The target is HndA, a subunit of the NADP-reducing hydrogenase of Bacteroides.

Target sequence: MAYQTEKNQQADICCGCGCDDESEQLRLLGELTQEYRDQGKSLIQVLYMAQGMFGALPLDVQKVVAQNMGMSLAHVSGVVSFYSFFTTQPKGKHTIRVCLGTACYVRGGKKIVEKLESILGITVGETTPDGLFSLDVARCIGSCGLAPAMMIDSEVFKQVKPEKLKELLAAYRKEGGADSD

Starting minibinder: SPRRRKIMIIEELLKDFEKDEERFQRKIDEVKRESGDSEEGRKEIRRLKLLKDAVKKAIDWLKEQKRKLEN

Backbone model:
């Protein structure tokens, strides 16, 4: 028997006017895609619209475009992969880049990456579920003499220690949370 | 050049999307005149405003991409 309960509707308090933003944005994408298809617009034009709306073309967005254009997901995915304008990974509000150039790697850059993966619950190339941090690596960020180095956005952090990473990220969590309204 | 070609594509897309933004605004105004007091009219106006806002986000993103390419 299907599990149904009215009690879980109370958990929607934080979903006021914006509670359906993600699903509403996907529904709007479907409507716009169908309208643009009816106007004879190309898949590329639709994908530019979708990229502008969402900042990226993750699989869920690609599925909606494929459905409403009457195309296979494989065809849409192939087009997205071919054009360098498109990205499939949503970028977090802050991008963390760890230097893994030769000097930084030997001096503990890998440990920094491993600790960040543990703290954030993601792997390199991913974005945290709250959309706050993206984790990336770089070959050199110009600070090899002060390894291990990393960046958050444009800020360089030198001689980074794994045990201080939680504290460092906490400053960005408060700032990011306040700005995401 | 490939960069200039990308800029021209973005400019064409901007013209199309700006026309759509204006078209959605005109539809909003029309529904307000014809059935703004009805429940169905108010629902349609809300839908059109959301579509207009979605197009505006795409316009803003394309303008940013154009600026990056013009550096």
């Amino acid at each position: 028997m299907a599990y149904q309960t009215e009690k879980n509707q109370q958990a929607d308090i934080c979903c006021g006017c914006g509670c359906d933003d993600e699903s509403e944005q996907l529904r709007l994408l479907g409507e716009l895609t169908q309208e643009y298809r009816d106007q004879g617009k190309s898949l590329i034009q639709v994908l530019y619209m979708a990229q502008g709306m969402f900042g990226a073309l993750p699989l869920d967005v690609q599925k909606v475009v494929a459905q409403n254009m009457g195309m296979s997901l494989a065809h849409v995915s192939g087009v997205v992969s071919f054009y360098s304008f498109f990205t499939t990974q949503p970028k977090g509000k802050h991008t963390i880049r760890v230097c893994l150039g030769t000097a930084c790697y030997v001096r503990g850059g890998k440990k920094i990456v491993e600790k960040l993966e543990s703290i954030l619950g993601i792997t390199v190339g991913e974005t945290t579920p709250d959309g706050l941090f993206s984790l990336d690596v770089a070959r050199c960020i110009g600070s090899c003499g002060l390894a291990p180095a990393m960046m958050i956005d444009s800020e360089v952090f030198k001689q980074v220690k794994p045990e201080k990473l939680k504290e460092l990220l906490a400053a960005y969590r408060k700032e990011g949370g306040a700005d995401s309204d | 050049s490939p960069r200039r070609r990308k800029i021209m594509i973005i400019e064409e897309l901007l013209k199309d999307f700006e026309k759509d933004e204006e078209r959605f605004q005109r539809k909003i105004d029309e529904v307000k005149r014809e059935s703004g007091d009805s429940e169905e009219g108010r629902k349609e106006i809300r839908r059109l405003k959301l579509l207009k806002d979605a197009v505006k986000k795409a316009i803003d993103w394309l303008k940013e991409q154009k600026r990056k390419l013009e550096n």

All structures here are models, and every statement about binding is a prediction drawn from them, not a measurement.

The first design made the changes K6M and A54L. In the starting binder, K6 on helix 1 only grazed target F85, and A54 on helix 2 rested against target M53. Predicted binding was much stronger, and this design became the reference. M6 packed against target Y48 and F85, while L54 reached target Q25 and L28 as well as M53. Both changes probably buried more nonpolar surface, though their shares could not be separated.

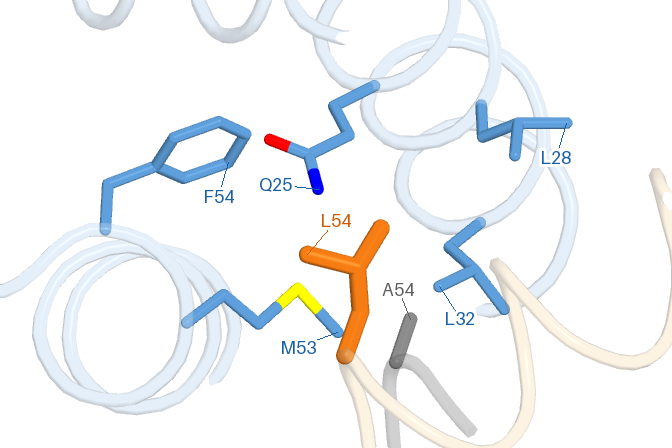
A54L among target Q25, L28, L32, M53 and F54, with the old side chain gray, the new one orange and the target's residues blue. In every panel, a dashed line is a polar contact in that particular model; some don't hold up in repeat predictions, and the text doesn't count them.

Next came D20E, L50R and Q65N. Binder D20 had hydrogen-bonded to target Y36, L50 lay against target E24 and L28, and Q65 had no lasting partner. The design ranked far worse. It gave no reliable pose, so its contacts were unknown. A charge beside target L28 or an overlong acid beside Y36 could have been responsible.

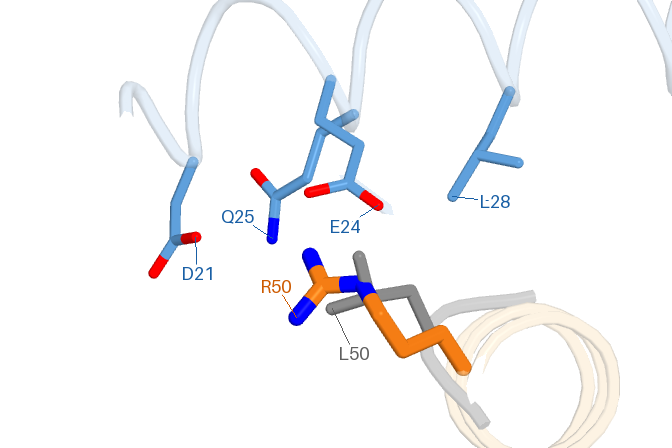
L50R with target D21, E24, Q25 and L28.

I9F and K57R altered two lightly engaged positions: binder I9 brushed target Y48, and K57 brushed target G52 and M53. The pair was predicted to boost binding and was carried into the reference. F9 packed against target I44, Q45 and Y48, and R57 lay on target M53 while hydrogen-bonding to Q25. The broader ring and longer-reaching guanidinium group apparently outweighed the loss of binder M6's contact with target F85.

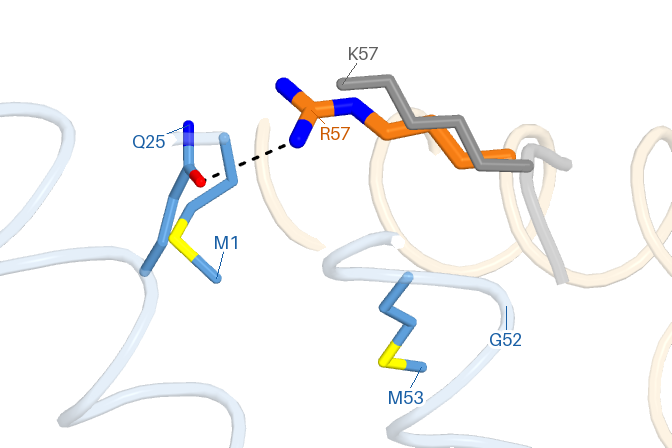
K57R with target M1, Q25, G52 and M53.

R47V, V55F and R57Y all fell on helix 2. R47 had formed a salt bridge with target E31 and touched L28, V55 sat at the edge of target L32 and M53, and R57 held target Q25 and M53. Predicted affinity was far lower. No dependable pose emerged. Valine could not have kept the salt bridge, and the new rings may have crowded the interface.

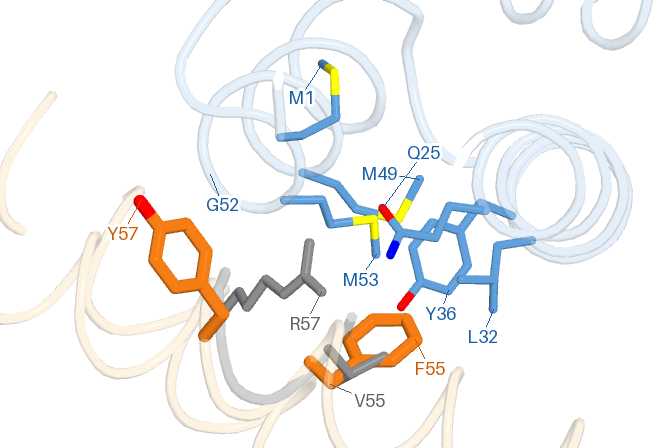
R57Y and V55F laid onto the reference pose, near target Q25, L32, M49, G52 and M53.

Another design combined F24H with A58S. Binder F24 had packed against target L32, and A58 against target G52. Predicted binding was much weaker. H24 hardly reached L32, whereas S58 kept the G52 contact and hydrogen-bonded to the backbone of target M49 and M53. Weakened nonpolar packing at position 24 was a plausible cause, although burying a hydroxyl can also carry a cost.

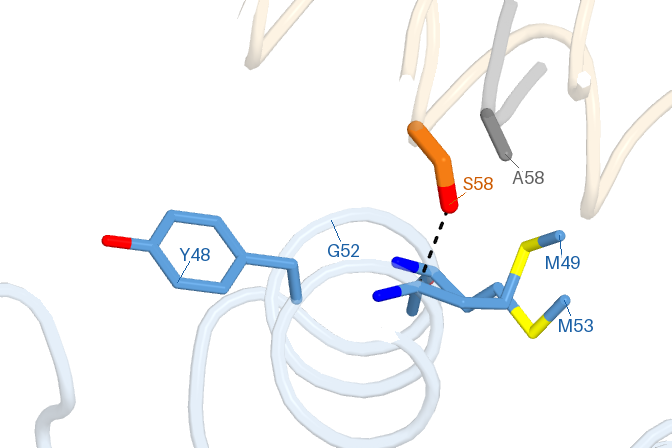
A58S with target Y48, M49, G52 and M53.

L13F, D16L and L50I followed. Binder L13 had lain against target Q45 and Y48, D16 made a salt bridge with target K41, and L50 touched target E24, Q25 and L28. Together they were predicted to diminish binding sharply. F13 kept the same partners, but L16 could only pack against K41, and I50 retained just L28. Binder F9 and L54 also lost contacts, suggesting a poorer fit on top of the missing charge pair.

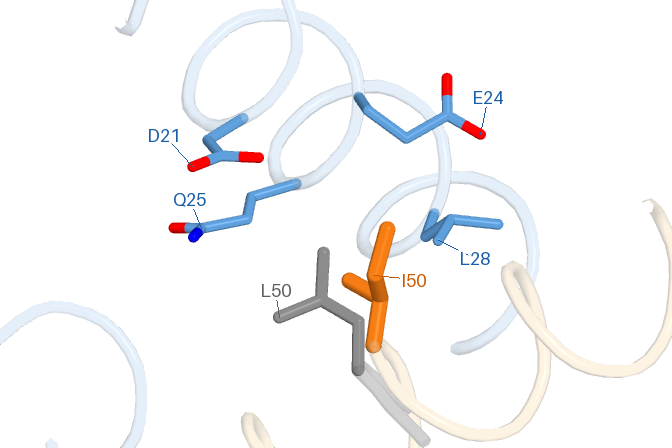
L50I with target D21, E24, Q25 and L28.

F9L, E12F and S35A were tested together. Binder F9 had covered target I44, Q45 and Y48, while E12 and the loop residue S35 had no consistent partners. This design ranked worse. L9 held only Y48, and neither F12 nor A35 engaged the target. The smaller side chain at position 9 probably covered its patch less well, though helix 2 also lost contacts with target L28 and L32.

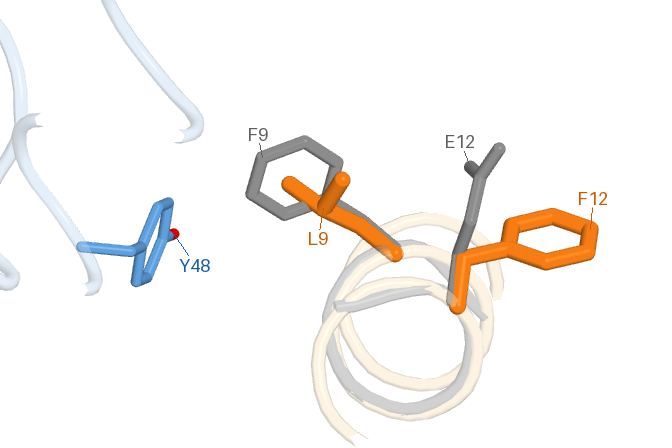
F9L and E12F near target Y48, with the old binder laid onto the new pose.

The next changes were M6V, D16Q and L54D. In the reference, M6 just skimmed target Y48, D16 paired with target K41, and L54 nestled among target Q25, L28 and M53. Predicted affinity was much lower, and the model found no trustworthy pose. Aspartate would be costly to bury between leucine and methionine, and glutamine lacks the charge for a salt bridge, so either could have contributed.

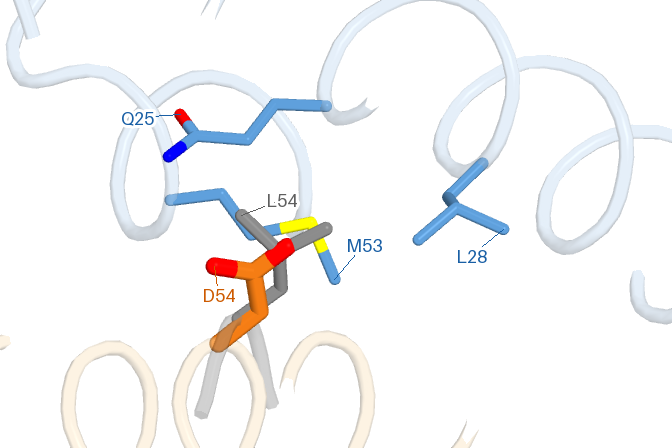
L54D laid onto the reference pose, beside target Q25, L28 and M53.

A58S was then paired with R57H. Binder A58 had touched target G52, and R57 had contacted target Q25 and M53. The result ranked far below the reference. S58 again bonded to the backbone of target M49 and M53, but H57 made only glancing contact with target G52 and M53. Histidine seemed too short to stand in for arginine.

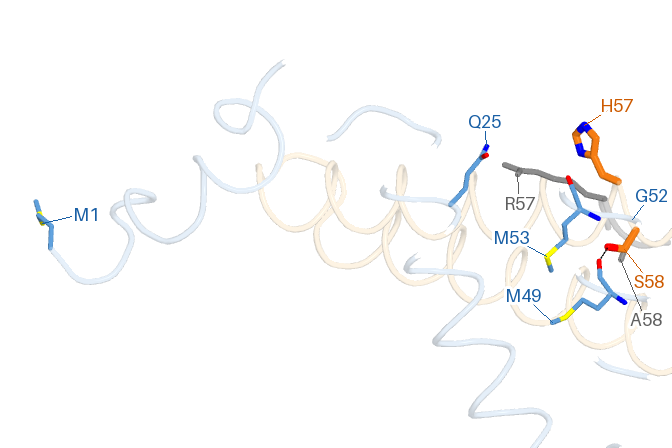
A58S and R57H with target M1, Q25, M49, G52 and M53.

F24L with A58S revisited the binder residues that faced target L32 and G52, respectively. Predicted binding came out far weaker. S58 formed the same backbone hydrogen bonds, while L24 had no steady contact and binder R47 no longer packed against target L28. Neither histidine nor leucine had maintained the packing on L32, suggesting that phenylalanine's reach mattered, but both had been tested alongside the serine.

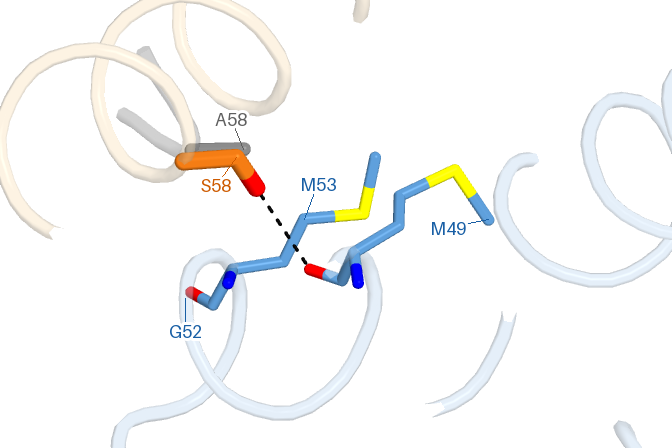
A58S with target M49, G52 and M53.

L50Y and L51F put rings at adjacent binder positions. L50 had touched target E24, Q25 and L28, and L51 had packed against target L28 and L32. Predicted affinity was far lower. The binder shifted, leaving Y50 on target L28 and M53, and F51 on L32 alone. On helix 1, F9 left target Q45 and Y48, and D16 lost its salt bridge to target K41. The added bulk had probably displaced both helices.

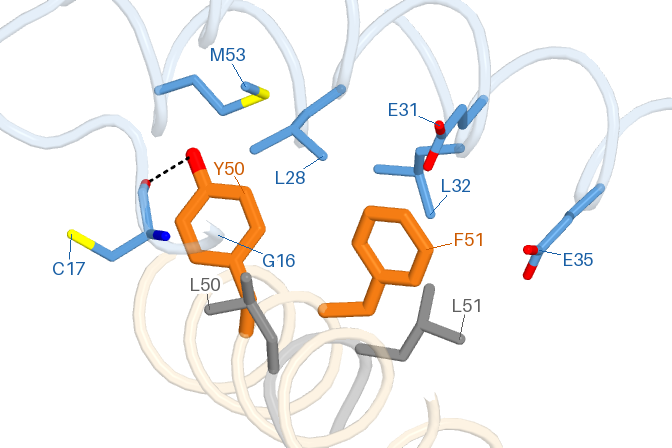
L50Y and L51F with target residues including L28, E31, L32, E35 and M53.

D20F and L54S replaced the binder's hydrogen-bond partner for target Y36 and the leucine set among target Q25, L28 and M53. They were predicted to diminish binding greatly. No pose could be assigned with confidence. Phenylalanine cannot make aspartate's hydrogen bond, and a small, polar serine would likely leave the nonpolar site underfilled.

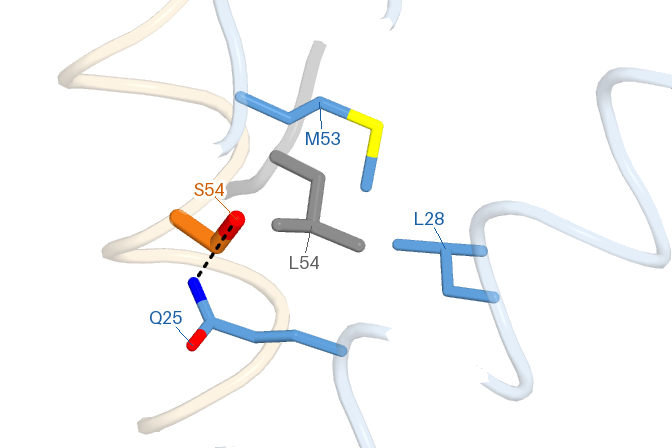
L54S with target Q25, L28 and M53.

L50F, L54V and W61Y came next. Binder L50 and L54 had shared target Q25 and L28, also touching E24 and M53 respectively, while W61 lay over target Y48, Q51 and G52. This combination ranked much worse. The pose moved: F50 met target L28 and M53, V54 met M49, G52 and M53, and Y61 kept Y48 while bonding to the backbone of F85. As with the earlier ring at position 50, binder D16 lost its salt bridge, hinting that bulk there disturbed the docking.

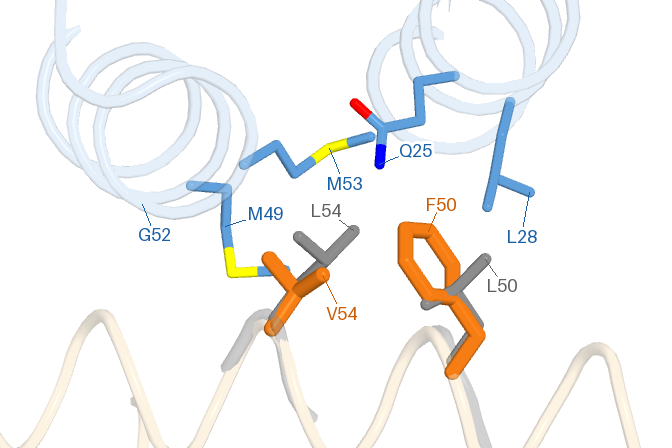
L50F and L54V near target Q25, L28, M49, G52 and M53, with the old binder laid onto the new pose.

Another design combined E12F, D20T and A58S. Binder E12 had no regular contact, D20 hydrogen-bonded to target Y36, and A58 rested on target G52. Predicted binding was stronger, and all three changes entered the reference. F12 packed against target Q45, T20 preserved the Y36 bond, and S58 bonded to the backbone of target M49 and M53. Binder D16 also gained a hydrogen bond to Y36, although a few packing contacts elsewhere lapsed.

No single change could be credited. Still, S58 had made the same bonds in the poorer designs, so their losses more likely came from the accompanying changes at positions 24 and 57.

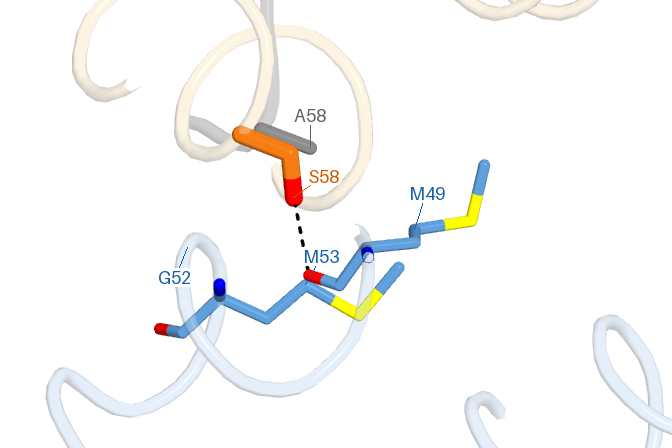
A58S with target M49, G52 and M53.

D16M and T20A were applied to this reference, in which D16 formed a salt bridge with target K41 and hydrogen bonds with Y36 and Q45, and T20 also bonded to Y36. Predicted affinity was lower. M16 still packed against Y36 and K41, but A20 scarcely touched Y36. Nonpolar contact apparently did not repay the lost polar network.

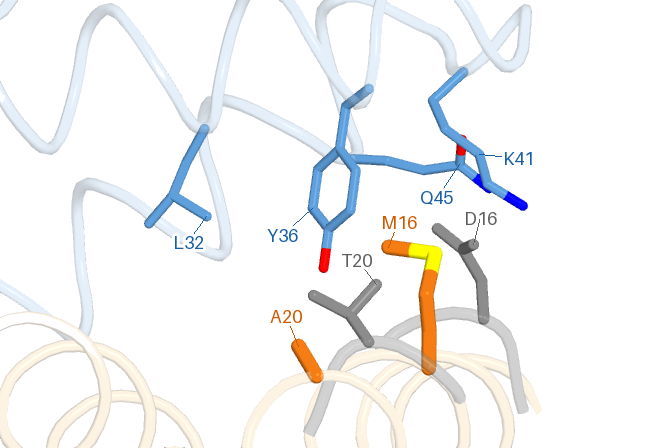
D16M and T20A with target L32, Y36, K41 and Q45.

F9A and L62F altered the binder's phenylalanine on target I44 and Y48 and a leucine that only brushed Y48. Predicted binding was far weaker. F62 packed against target Y48, G52 and F85, but A9 lost touch with the target, and binder F12 and L13 came off target Q45. As with F9L, shrinking position 9 seemed to cost packing, which the ring on the other helix did not make up.

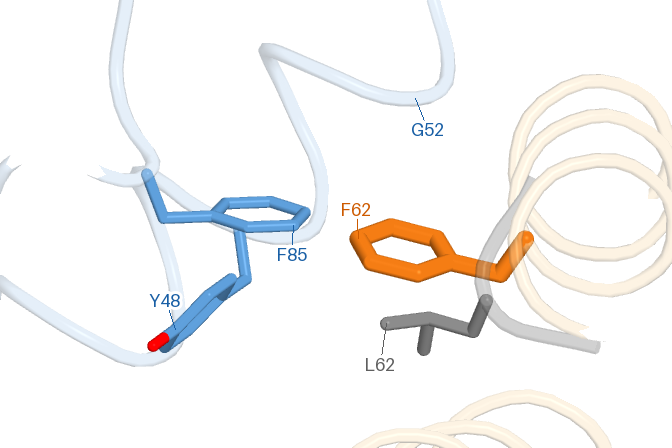
L62F with target Y48, G52 and F85.

L13F was then paired with L54I. Binder L13 had packed against target Q45 and Y48, and L54 against target Q25, L28 and M53. The design ranked far worse. F13 added target I44, but binder F9 lost I44 and Y48, and F12 lost Q45. I54 no longer reached Q25. F9 had lost contacts in both designs containing F13, suggesting that the rings competed for space, while isoleucine's branching may have fitted less well than leucine's.

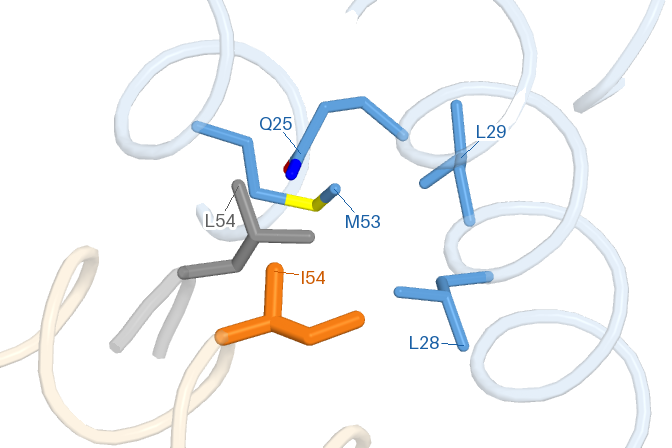
L54I with target Q25, L28, L29 and M53.

F17Y and R57K were both conservative changes. Binder F17 had packed against target Y36, Y48 and M49, while R57 lay on target M53 and bonded to its backbone. Predicted binding was essentially unchanged, and the reference was retained. Y17 kept its packing and added hydrogen bonds to the backbone of target Q45 and M49. K57 kept the backbone bond but lost the packing, and binder L51 and V55 slipped off target L32. Gains and losses may have cancelled.

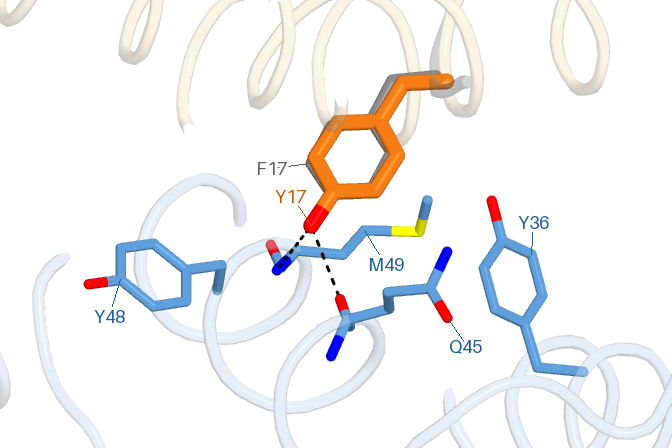
F17Y with target Y36, Q45, Y48 and M49.

The best design overall therefore carried K6M, I9F, E12F, D20T, A54L, K57R and A58S. It ranked far better than the start and had a confidently predicted interface.

Final sequence: SPRRRMIMFIEFLLKDFEKTEERFQRKIDEVKRESGDSEEGRKEIRRLKLLKDLVKRSIDWLKEQKRKLEN

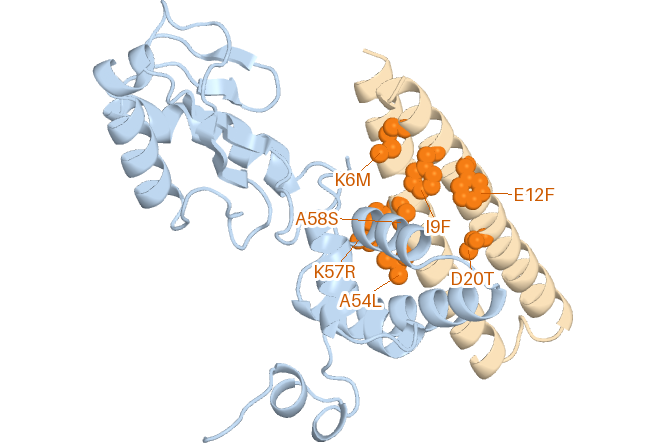
The final complex, with the target pale blue, the binder pale orange and the side chains that differ from the start as orange spheres.

For this target, the predictions favored well-fitted nonpolar packing supported by polar contacts, with the caution that changes were always tested in groups. On binder helix 1, they favored F9 and L13 against the surface formed by target I44, Q45 and Y48, flanked by M6 and F12. Position 17 accepted phenylalanine or tyrosine against target Y36, Y48 and M49, and F24 covered target L32. Aspartate at 16 and a short hydrogen-bonding side chain at 20 suited target K41 and Y36.

On helix 2, they favored leucines at 50, 51 and 54 around target L28, L32 and M53, a long basic residue at 57, a small one at 58, and W61 over target Y48, Q51 and G52. Binder R23 and R47 supplied salt bridges to target E35 and E31. The predictions argued against shrinking positions 9 or 24, placing rings at 13, 50 or 51, removing the charge at 16, or replacing L54 with a polar or beta-branched residue.